The target is GimC subunit beta from the TACK group: MRMSSEDFLQAKAEELLNELNQVATQLASLKAEYSSIEEALNRLEKLGDVDEVFERIGVIYVKRDRESVIVELKAAKEALETTIKSLEKKERDLRETLNRMLQPTQGS

The starting antibody Fv, with heavy and light chains each numbered sequentially: VH: QVQLQQWGAGLLKPSETLSLTCAVYGGSFSYYAWSWIRQPPGKGLEWIGEIDFRGQTNYNPSLKSRVTMSVDTSKNQFSLKVSSVTAADTAVYFCARSLYNYPLMDVWGKGTTVTVSS VL: QSVLTQPPSASGTPGQRVSISCSGSSSLIFLSQVWWYQQLPGTAPKLLIFDDDERPSGVPDRFSGSKSGTSASLAISGLRSEDEADYYCAAAWFDTYVAVFGTGTKVTVL

Here is the predicted structure of the unmutated complex.
């Protein structure tokens, strides 16, 4: 049984919309993590009297060197920036593609 | 700045299990995926799969039944096992860093030659 | 069983422009993002182009990527002897995120 051309295009548009929603959800989550890291770095800089901090691992806390934690958080921030930028581009490209597919008519 | 160093046994007999490890230096282990790619002599690249920093895997369907990947976040290492090897598994094996959101690689290890005797 | 097809070879003289095509399905090319890798003899692949047309830091601007429909292209302008290498496109299936490499193109500088 053959699908009509309109049914095929609608199925593709729904596929793109689902992917767009997934990307948007992932972006929101990653941006929240990015903000949390920025806040942690800001507070670590203000702790001038402290050489060591605690990292939570599941239900325990492990003592860590403050400067080592700062280095790790800066690396994580850079990784998140890269991923966020890539996802933002993907979001724009998906929106443009979806808008093009959903236009009511095309000229010849 | 990020560097990948890989190691493992290079000579195997048929039916053995291939086991390789890759260590990550100079960057974040978190918010990336970690991948393995192989290249048989004189041939092209074949993606084996990836494991993200949380331990979630995505494998090439053609190899999935024989492949296991794992991470050790305490050591910033990830590993590949391929069971029941044959001569067809002879290749250079690369570890690589992939984006968290897309399974393609931006940093590659130098490769490890694995030979499966006939 | 590659589903990304490239010409097996391409050649040019120093200073010329060489283009390498990468053809695939809509799921791999149109709806996904194409990356390009350079592999010099005896070395690991190196990222050359990501997200269809973006260059990472340190890649010369004579390398450029483009995409149209179900075909992607890598262009090398101002061809140099050090560009003699194998070149691979790569993409992921839109819905499964399974990665695939193209069949590869050997570029020869005459």
């Amino acid at each position: 049984m053959r699908m009509s051309s309109e049914d095929f295009l609608q199925a593709k548009a729904e596929e793109l919309l689902n992917e767009l929603n997934q990307v948007a959800t992932q972006l929101a989550s990653l941006k929240a993590e990015y903000s949390s890291i920025e806040e942690a770095l800001n507070r670590l800089e203000k702790l001038g009297d402290v050489d060591e901090v605690f990292e939570r691992i599941g239900v325990i806390y492990v003592k860590r060197d403050r400067e080592s934690v700062i280095v790790e958080l800066k690396a994580a921030k850079e990784a998140l920036e890269t991923t966020i930028k890539s996802l933002e581009k993907k979001e724009r490209d998906l929106r443009e593609t979806l808008n093009r597919m959903l236009q009511p008519t095309q000229g010849s | 700045q990020v560097q990948l160093q890989q190691w493992g046994a290079g000579l195997l007999k048929p039916s053995e299990t291939l086991s390789l490890t890759c260590a990550v230096y100079g960057g974040s282990f978190s918010y990336y995926a970690w991948s393995w790619i192989r290249q048989p002599p004189g041939k092209g690249l074949e993606w084996i799969g990836e494991i993200d920093f949380r331990g979630q895997t995505n494998y090439n369907p053609s190899l999935k039944s024989r492949v296991t990947m794992s991470v050790d976040t305490s050591k910033n290492q990830f590993s590949l096992k391929v069971s029941s090897v044959t001569a067809a598994d002879t290749a250079v094996y690369f570890c690589a860093r992939s984006l968290y959101n897309y399974p393609l690689m931006d940093v590659w290890g130098k490769g490890t030659t694995v030979t499966v005797s006939s | 069983q590659s589903v990304l097809t490239q010409p097996p070879s391409a050649s040019g003289t120093p200073g010329q422009r060489v283009s390498i095509s990468c053809s695939g399905s809509s799921s791999l090319i149109f709806l996904s993002q194409v990356w390009w890798y350079q592999q010099l003899p005896g070395t690991a692949p190196k990222l050359l182009i990501f997200d269809d047309d973006e260059r990472p830091s340190g890649v010369p601007d004579r390398f450029s990527g483009s995409k149209s429909g179900t075909s992607a292209s890598l262009a090398i302008s101002g061809l140099r002897s050090e560009d003699e290498a194998d070149y691979y496109c790569a993409a992921a299936w839109f819905d499964t995120y399974v990665a695939v490499f193209g069949t590869g193109t050997k570029v020869t500088v005459l």

All structures and binding effects here are predicted by computation, and none has been measured.

## Mutant 1

Q: Would the antibody bind better or worse after changing heavy serine 28 to leucine?

A: Worse, the prediction says. In the parent sequence, this CDR-H1 serine rests against target Ala75. Leucine yields no reliable pose, perhaps because it needs more room.

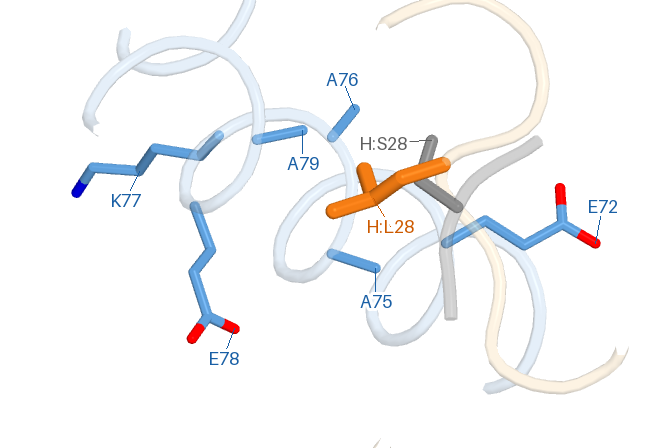
Heavy serine 28 (gray) to leucine (orange), overlaid on the parent pose, with target residues including Ala75 and Ala79 in blue. The close-ups each come from a single predicted structure, whose polar contacts are dashed; some don't hold up in repeat predictions, and the text doesn't count them.

## Mutant 2

Q: What happens to binding if we change heavy tyrosine 32 to phenylalanine, alanine 33 to aspartate and asparagine 101 to valine?

A: Predicted binding weakens. Heavy Tyr32 normally touches target Ala79, heavy Ala33 has no consistent contact, and heavy Asn101 hydrogen-bonds to target Ser86 while touching Leu87. Valine's side chain cannot make that bond, but the mutant's placement is uncertain and no single change can be blamed.

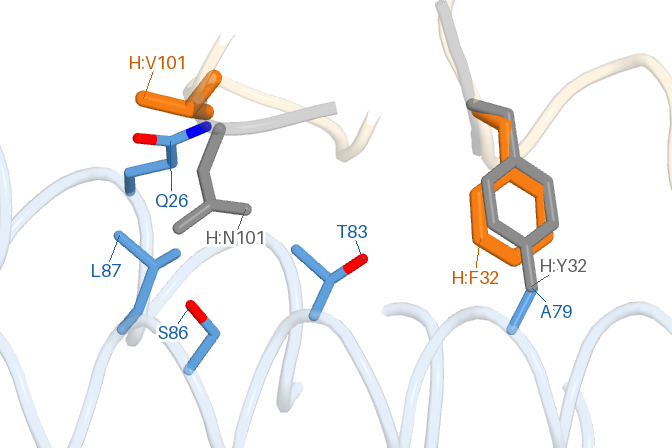
Heavy asparagine 101 to valine and tyrosine 32 to phenylalanine, on the parent pose, with target Ala79, Ser86 and Leu87.

## Mutant 3

Q: Would changing heavy serine 28 to phenylalanine help or hurt the interaction?

A: Hurt, as modelled. A large ring replaces the small side chain beside target Ala75, and no dependable pose emerges. As with leucine, bulk may be the trouble.

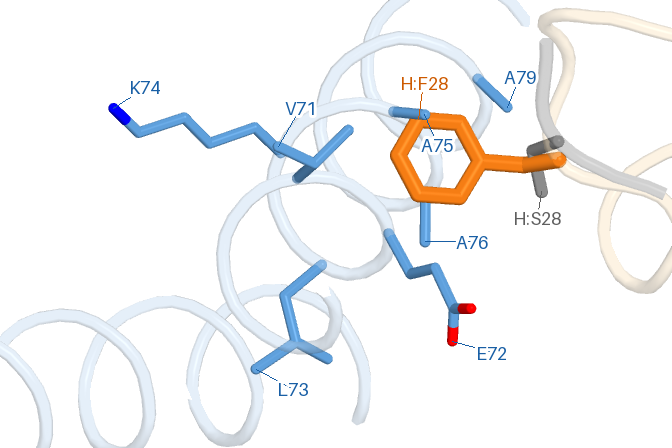
Heavy serine 28 to phenylalanine, on the parent pose, with target Glu72 and Ala75.

## Mutant 4

Q: With light tyrosine 97 changed to aspartate, is binding tightened or loosened?

A: Loosened, by the look of the prediction. This CDR-L3 tyrosine lies against target Glu19 and hydrogen-bonds to it and to Lys90. Aspartate's contacts are unresolved, but it is shorter and could repel the glutamate.

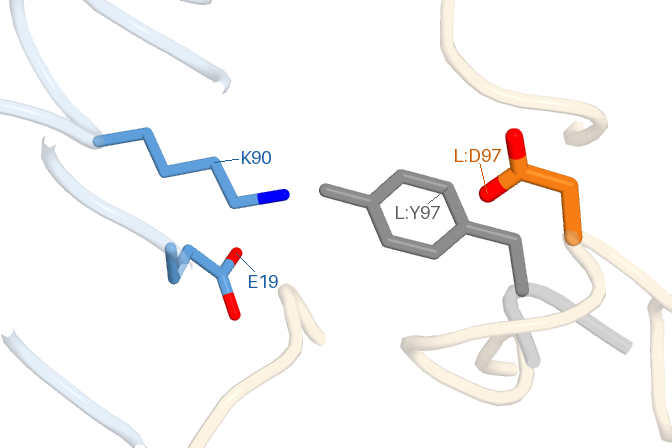
Light tyrosine 97 to aspartate, with target Glu19 and Lys90.

## Mutant 5

Q: Would the antibody bind better or worse after changing light aspartate 51 to serine?

A: Worse, according to the model. The CDR-L2 aspartate sits against target Lys89. Serine presumably gives up an attraction between opposite charges, though the mutant cannot be placed reliably.

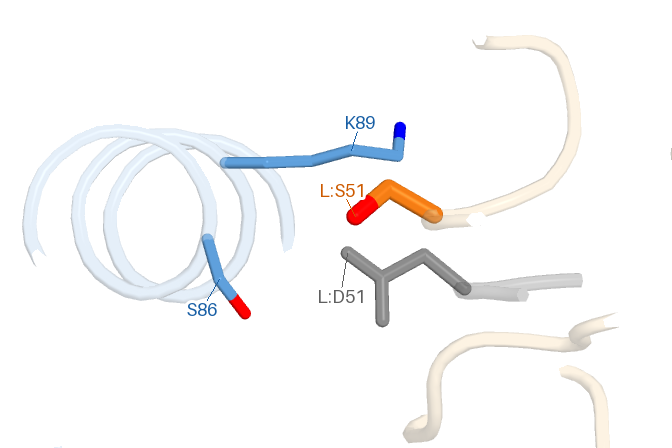
Light aspartate 51 to serine, with target Ser86 and Lys89.

## Mutant 6

Q: What happens if we change heavy serine 28 to glycine, serine 30 to leucine and tyrosine 100 to histidine?

A: Binding is expected to weaken. In the parent sequence, these residues respectively touch target Ala75, graze Ala79 and lean on Thr83. The mutant has no clear pose, and the three effects cannot be separated.

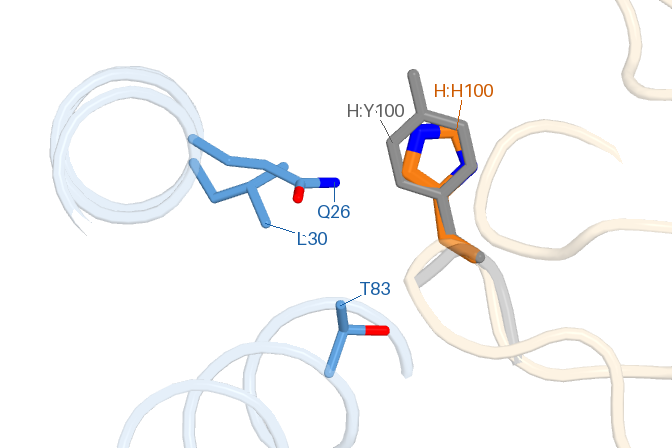
Heavy tyrosine 100 to histidine, on the parent pose, with target Gln26, Leu30 and Thr83.

## Mutant 7

Q: Would changing heavy serine 28 to isoleucine help or hurt?

A: It is predicted to hurt. Serine's contact with target Ala75 again gives way to an uncertain pose. Together, leucine, phenylalanine and isoleucine suggest that large hydrophobic side chains suit this spot poorly.

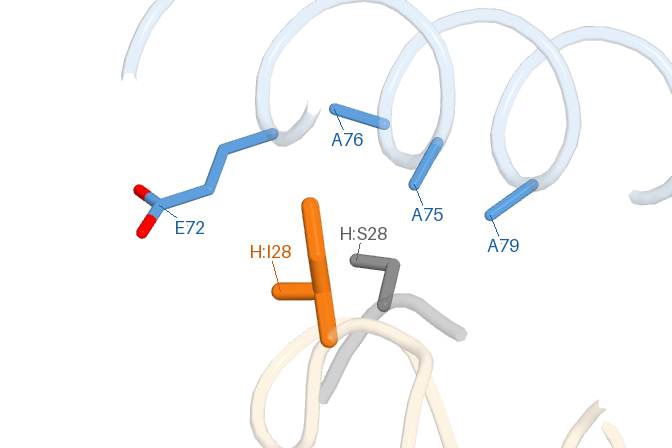
Heavy serine 28 to isoleucine, with target Glu72, Ala75 and Ala79.

## Mutant 8

Q: With heavy tyrosine 31 to tryptophan, heavy tyrosine 32 to isoleucine and light glutamine 33 to glutamate, is binding tightened or loosened?

A: Loosened, in the model. Heavy Tyr31 hydrogen-bonds to target Glu33 and nestles against it, Ala76 and Leu80. Heavy Tyr32 meets target Ala79, and light Gln33 brushes target Lys90. Tryptophan lacks the bonding hydroxyl, but with three changes and no trustworthy pose, the cause stays open.

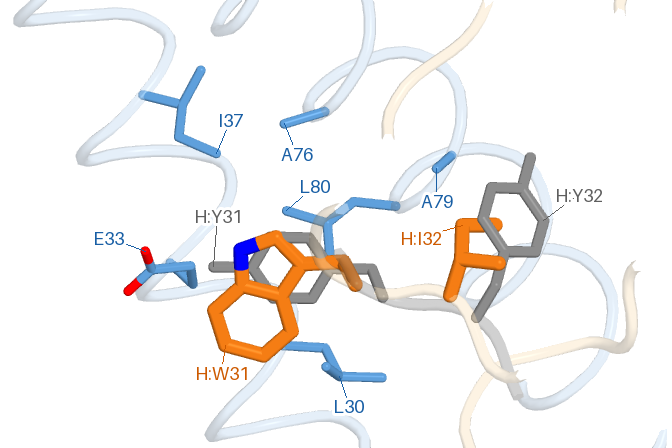
Heavy tyrosine 31 to tryptophan and tyrosine 32 to isoleucine, with target Glu33, Ala76, Ala79 and Leu80.

## Mutant 9

Q: Would the antibody bind better or worse after changing light aspartate 51 to lysine?

A: Worse, by prediction. The new contacts are unknown, but a positive charge could repel target Lys89. Both this and the serine result suggest that the negative charge matters.

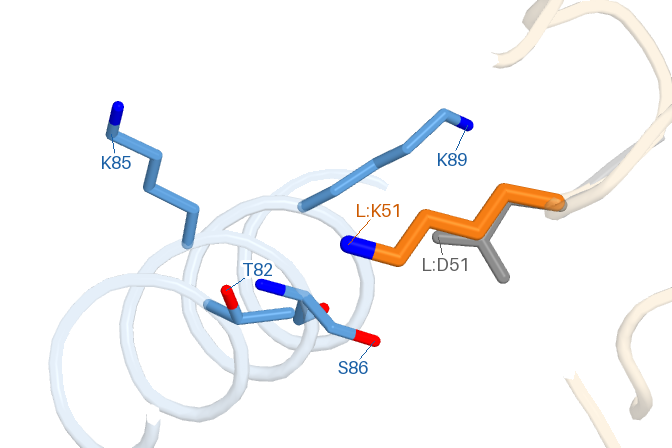
Light aspartate 51 to lysine, on the parent pose, with target Lys85, Ser86 and Lys89.

## Mutant 10

Q: What happens if we change only heavy tyrosine 32 to isoleucine?

A: Computed binding gets weaker. A branched side chain may cover target Ala79 less well than the flat ring does, although there is no firm pose to confirm it.

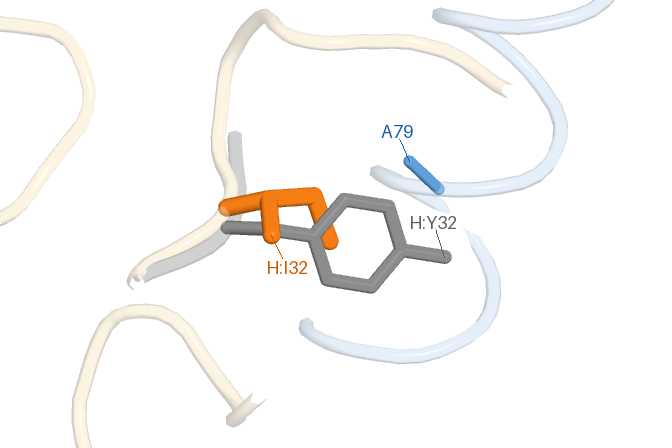
Heavy tyrosine 32 to isoleucine, on the parent pose, with target Ala79.

## Mutant 11

Q: Would changing only heavy tyrosine 32 to phenylalanine help or hurt?

A: Hurt, the model says. The ring remains, yet the pose becomes uncertain. Both replacements lack tyrosine's hydroxyl, so it may matter, though the contact with target Ala79 does not explain why.

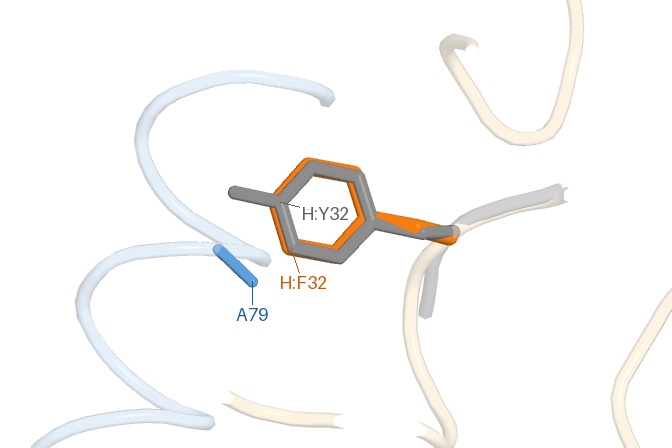
Heavy tyrosine 32 to phenylalanine, on the parent pose, with target Ala79.

## Mutant 12

Q: With light leucine 31 changed to tyrosine, is binding tightened or loosened?

A: Loosened, as computed. This CDR-L1 leucine makes a hydrophobic contact with target Leu16. Tyrosine cannot be placed with confidence and may be too large or polar there.

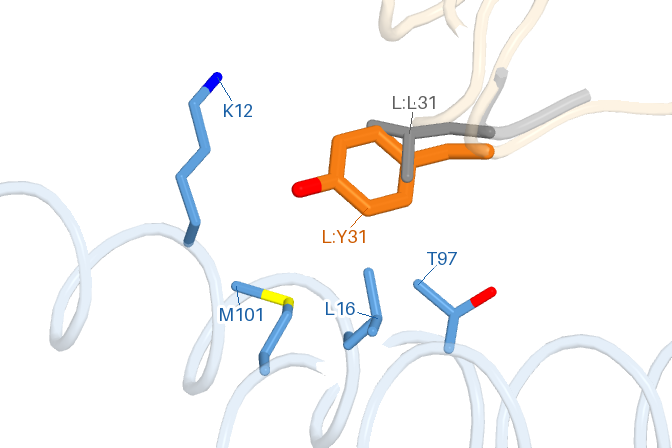
Light leucine 31 to tyrosine, with target Lys12, Leu16, Thr97 and Met101.

## Mutant 13

Q: Would the antibody bind better or worse after changing heavy tyrosine 100 to glutamine?

A: Worse, going by the prediction. The CDR-H3 ring rests on target Thr83. Flexible, polar glutamine probably offers a poorer packing surface, though its contacts are unresolved.

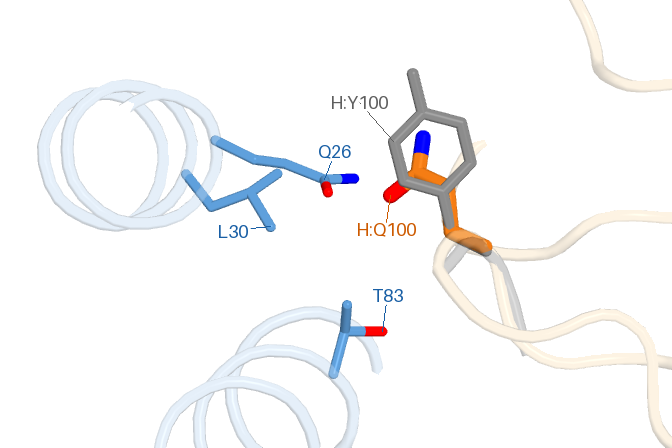
Heavy tyrosine 100 to glutamine, on the parent pose, with target Gln26, Leu30 and Thr83.

## Mutant 14

Q: What happens to binding if we change heavy tyrosine 102 to valine?

A: Predicted binding improves greatly, and this becomes the parent sequence. Tyrosine has no consistent target contact, whereas valine fits against target Leu87. The pose shifts: heavy Leu99 meets target Thr82, and light Gln33 lies against target Lys90 and hydrogen-bonds to the Ser86 backbone.

In exchange, heavy Asn101 leaves target Leu87, light Phe94 leaves target Leu16, and light Tyr97 loses its bond to target Glu19. A compact hydrophobic side chain seems to let CDR-H3 settle better against the helix.

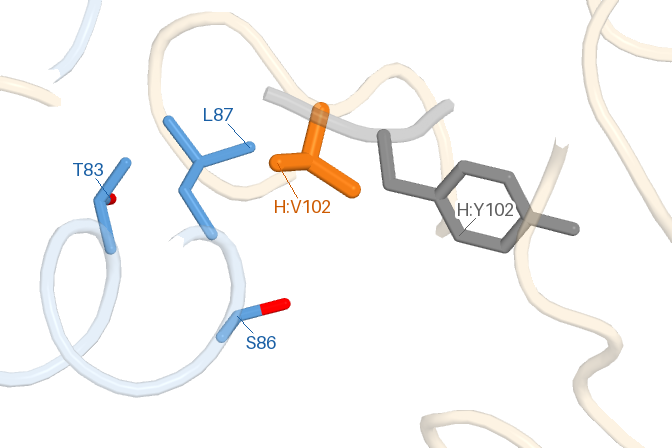
Heavy tyrosine 102 to valine, with target Thr83, Ser86 and Leu87.

## Mutant 15

Q: Would changing light aspartate 95 to serine help or hurt?

A: Help, as predicted, and the change is kept. Aspartate has no steady partner in the parent sequence, while serine hydrogen-bonds to target Glu19 through both side chain and backbone. Light Phe94 adds a backbone bond to the same glutamate, so removing a negative charge plausibly lets CDR-L3 approach this acidic patch.

Around target Lys90, light Ser32 gains a backbone bond and light Lys67 brings a like charge close. Light Gln33 loses its packing there and its bond to target Ser86.

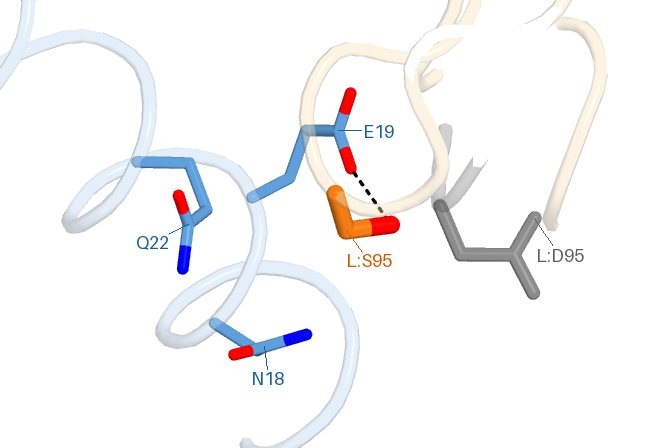
Light aspartate 95 to serine, with target Asn18, Glu19 and Gln22.

## Mutant 16

Q: With heavy valine 102 changed to asparagine, is binding tightened or loosened?

A: Loosened in the model, so valine stays. Asparagine gives up target Leu87 and only grazes Ser86. Light Phe30 gains target Leu16 and light Gln33 regains target Ser86 and Lys90, without making up the difference. Since asparagine is close to valine in size, hydrophobic character appears to matter along with compactness.

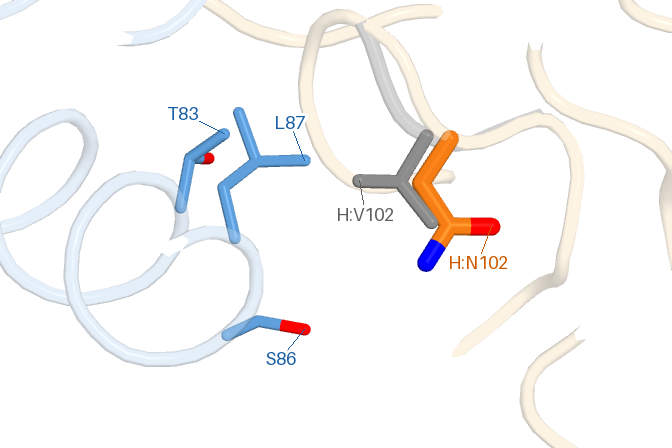
Heavy valine 102 to asparagine, with target Thr83, Ser86 and Leu87.

## Mutant 17

Q: Would the antibody bind better or worse after changing light serine 27 to asparagine, alanine 92 to glycine and tryptophan 93 to leucine?

A: Better, by prediction, and all three enter the parent sequence. Light residue 27 trades a faint touch on target Lys12 for one on Glu15. Light Gly92 grazes target Lys90, where alanine has no regular contact, and light Leu93 keeps tryptophan's packing against target Glu19.

Elsewhere, heavy Asn101 gains target Gln26 and light Phe30 gains target Lys12 and Leu16. Target Lys90 loses its bond with light Ser32, but also the nearby like charge of light Lys67. The benefit may come from these adjustments, and no one change can take the credit.

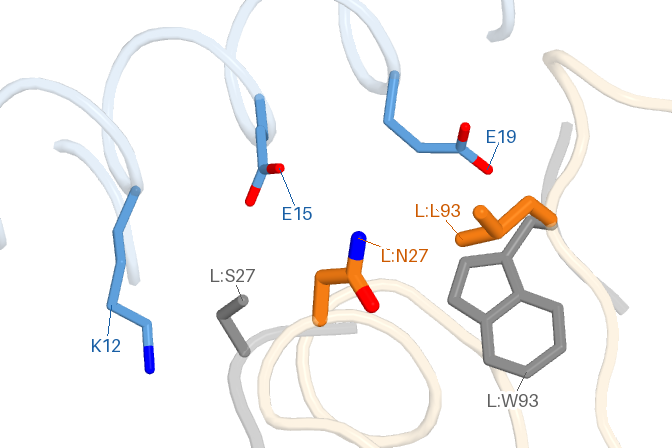
Light serine 27 to asparagine and tryptophan 93 to leucine, with target Lys12, Glu15 and Glu19.

## Mutant 18

Q: What happens to binding if we change light aspartate 53 to serine?

A: Modelled binding weakens, so aspartate stays. Its salt bridge to target Lys89 disappears, and serine finds no lasting partner. Also lost are light Glu54's bridge to that lysine, light Asp51's packing against target Ser86 and heavy Tyr100's backbone bond to target Thr83. The charge pair may steady the surrounding interface.

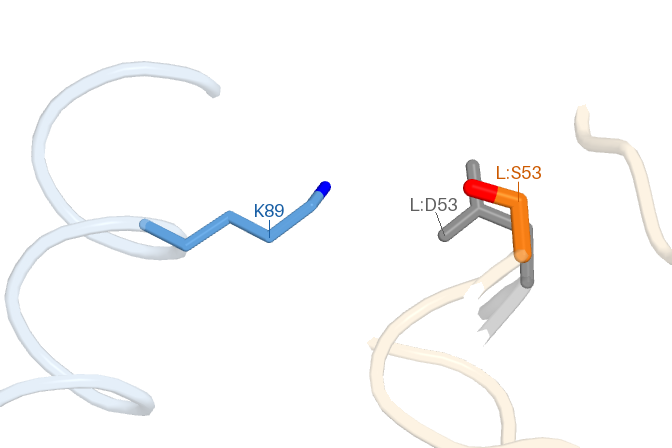
Light aspartate 53 to serine, with target Lys89.

## What the predictions favor

The best design is mutant 17, predicted to bind far better than the start. It combines heavy Val102 with light Asn27, Gly92, Leu93 and Ser95: VH: QVQLQQWGAGLLKPSETLSLTCAVYGGSFSYYAWSWIRQPPGKGLEWIGEIDFRGQTNYNPSLKSRVTMSVDTSKNQFSLKVSSVTAADTAVYFCARSLYNVPLMDVWGKGTTVTVSS VL: QSVLTQPPSASGTPGQRVSISCSGSSNLIFLSQVWWYQQLPGTAPKLLIFDDDERPSGVPDRFSGSKSGTSASLAISGLRSEDEADYYCAAGLFSTYVAVFGTGTKVTVL

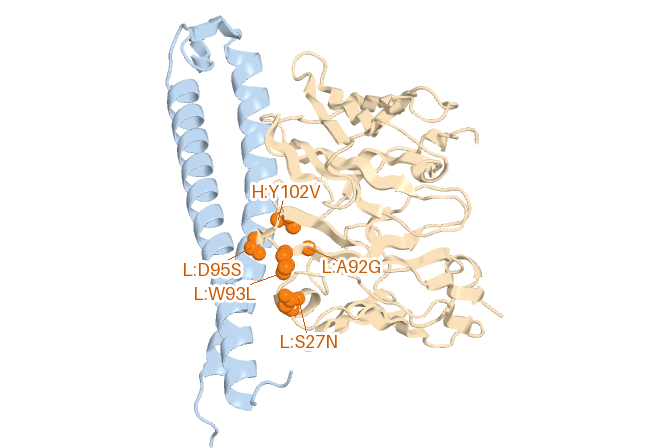
The final complex, with the target pale blue, the antibody pale orange and side chains that differ from the start as orange spheres.

On the heavy chain, the predictions favor a compact hydrophobic residue at 102 against target Leu87, small serine at 28, and tyrosines at 32, on target Ala79, and 100, by target Leu30 and Thr83. Heavy Tyr31 and Arg54 hold target Glu33 with a hydrogen bond and a salt bridge, though neither is tested alone.

On the light chain, they favor acidic residues at 51 and 53, which join Glu54 around target Lys89, and neutral, hydrogen-bonding serine at 95 facing target Glu19. Light Phe30 and Leu31 cover target Leu16, while light Phe94 lies against target Gln22, Val23 and Gln26. Light Asn27, Gly92 and Leu93 are supported only as a set.

The predictions argue against large hydrophobic residues at heavy 28, tyrosine or asparagine at heavy 102, tyrosine at light 31, aspartate at light 95 or 97, and removing the negative charges that face target Lys89.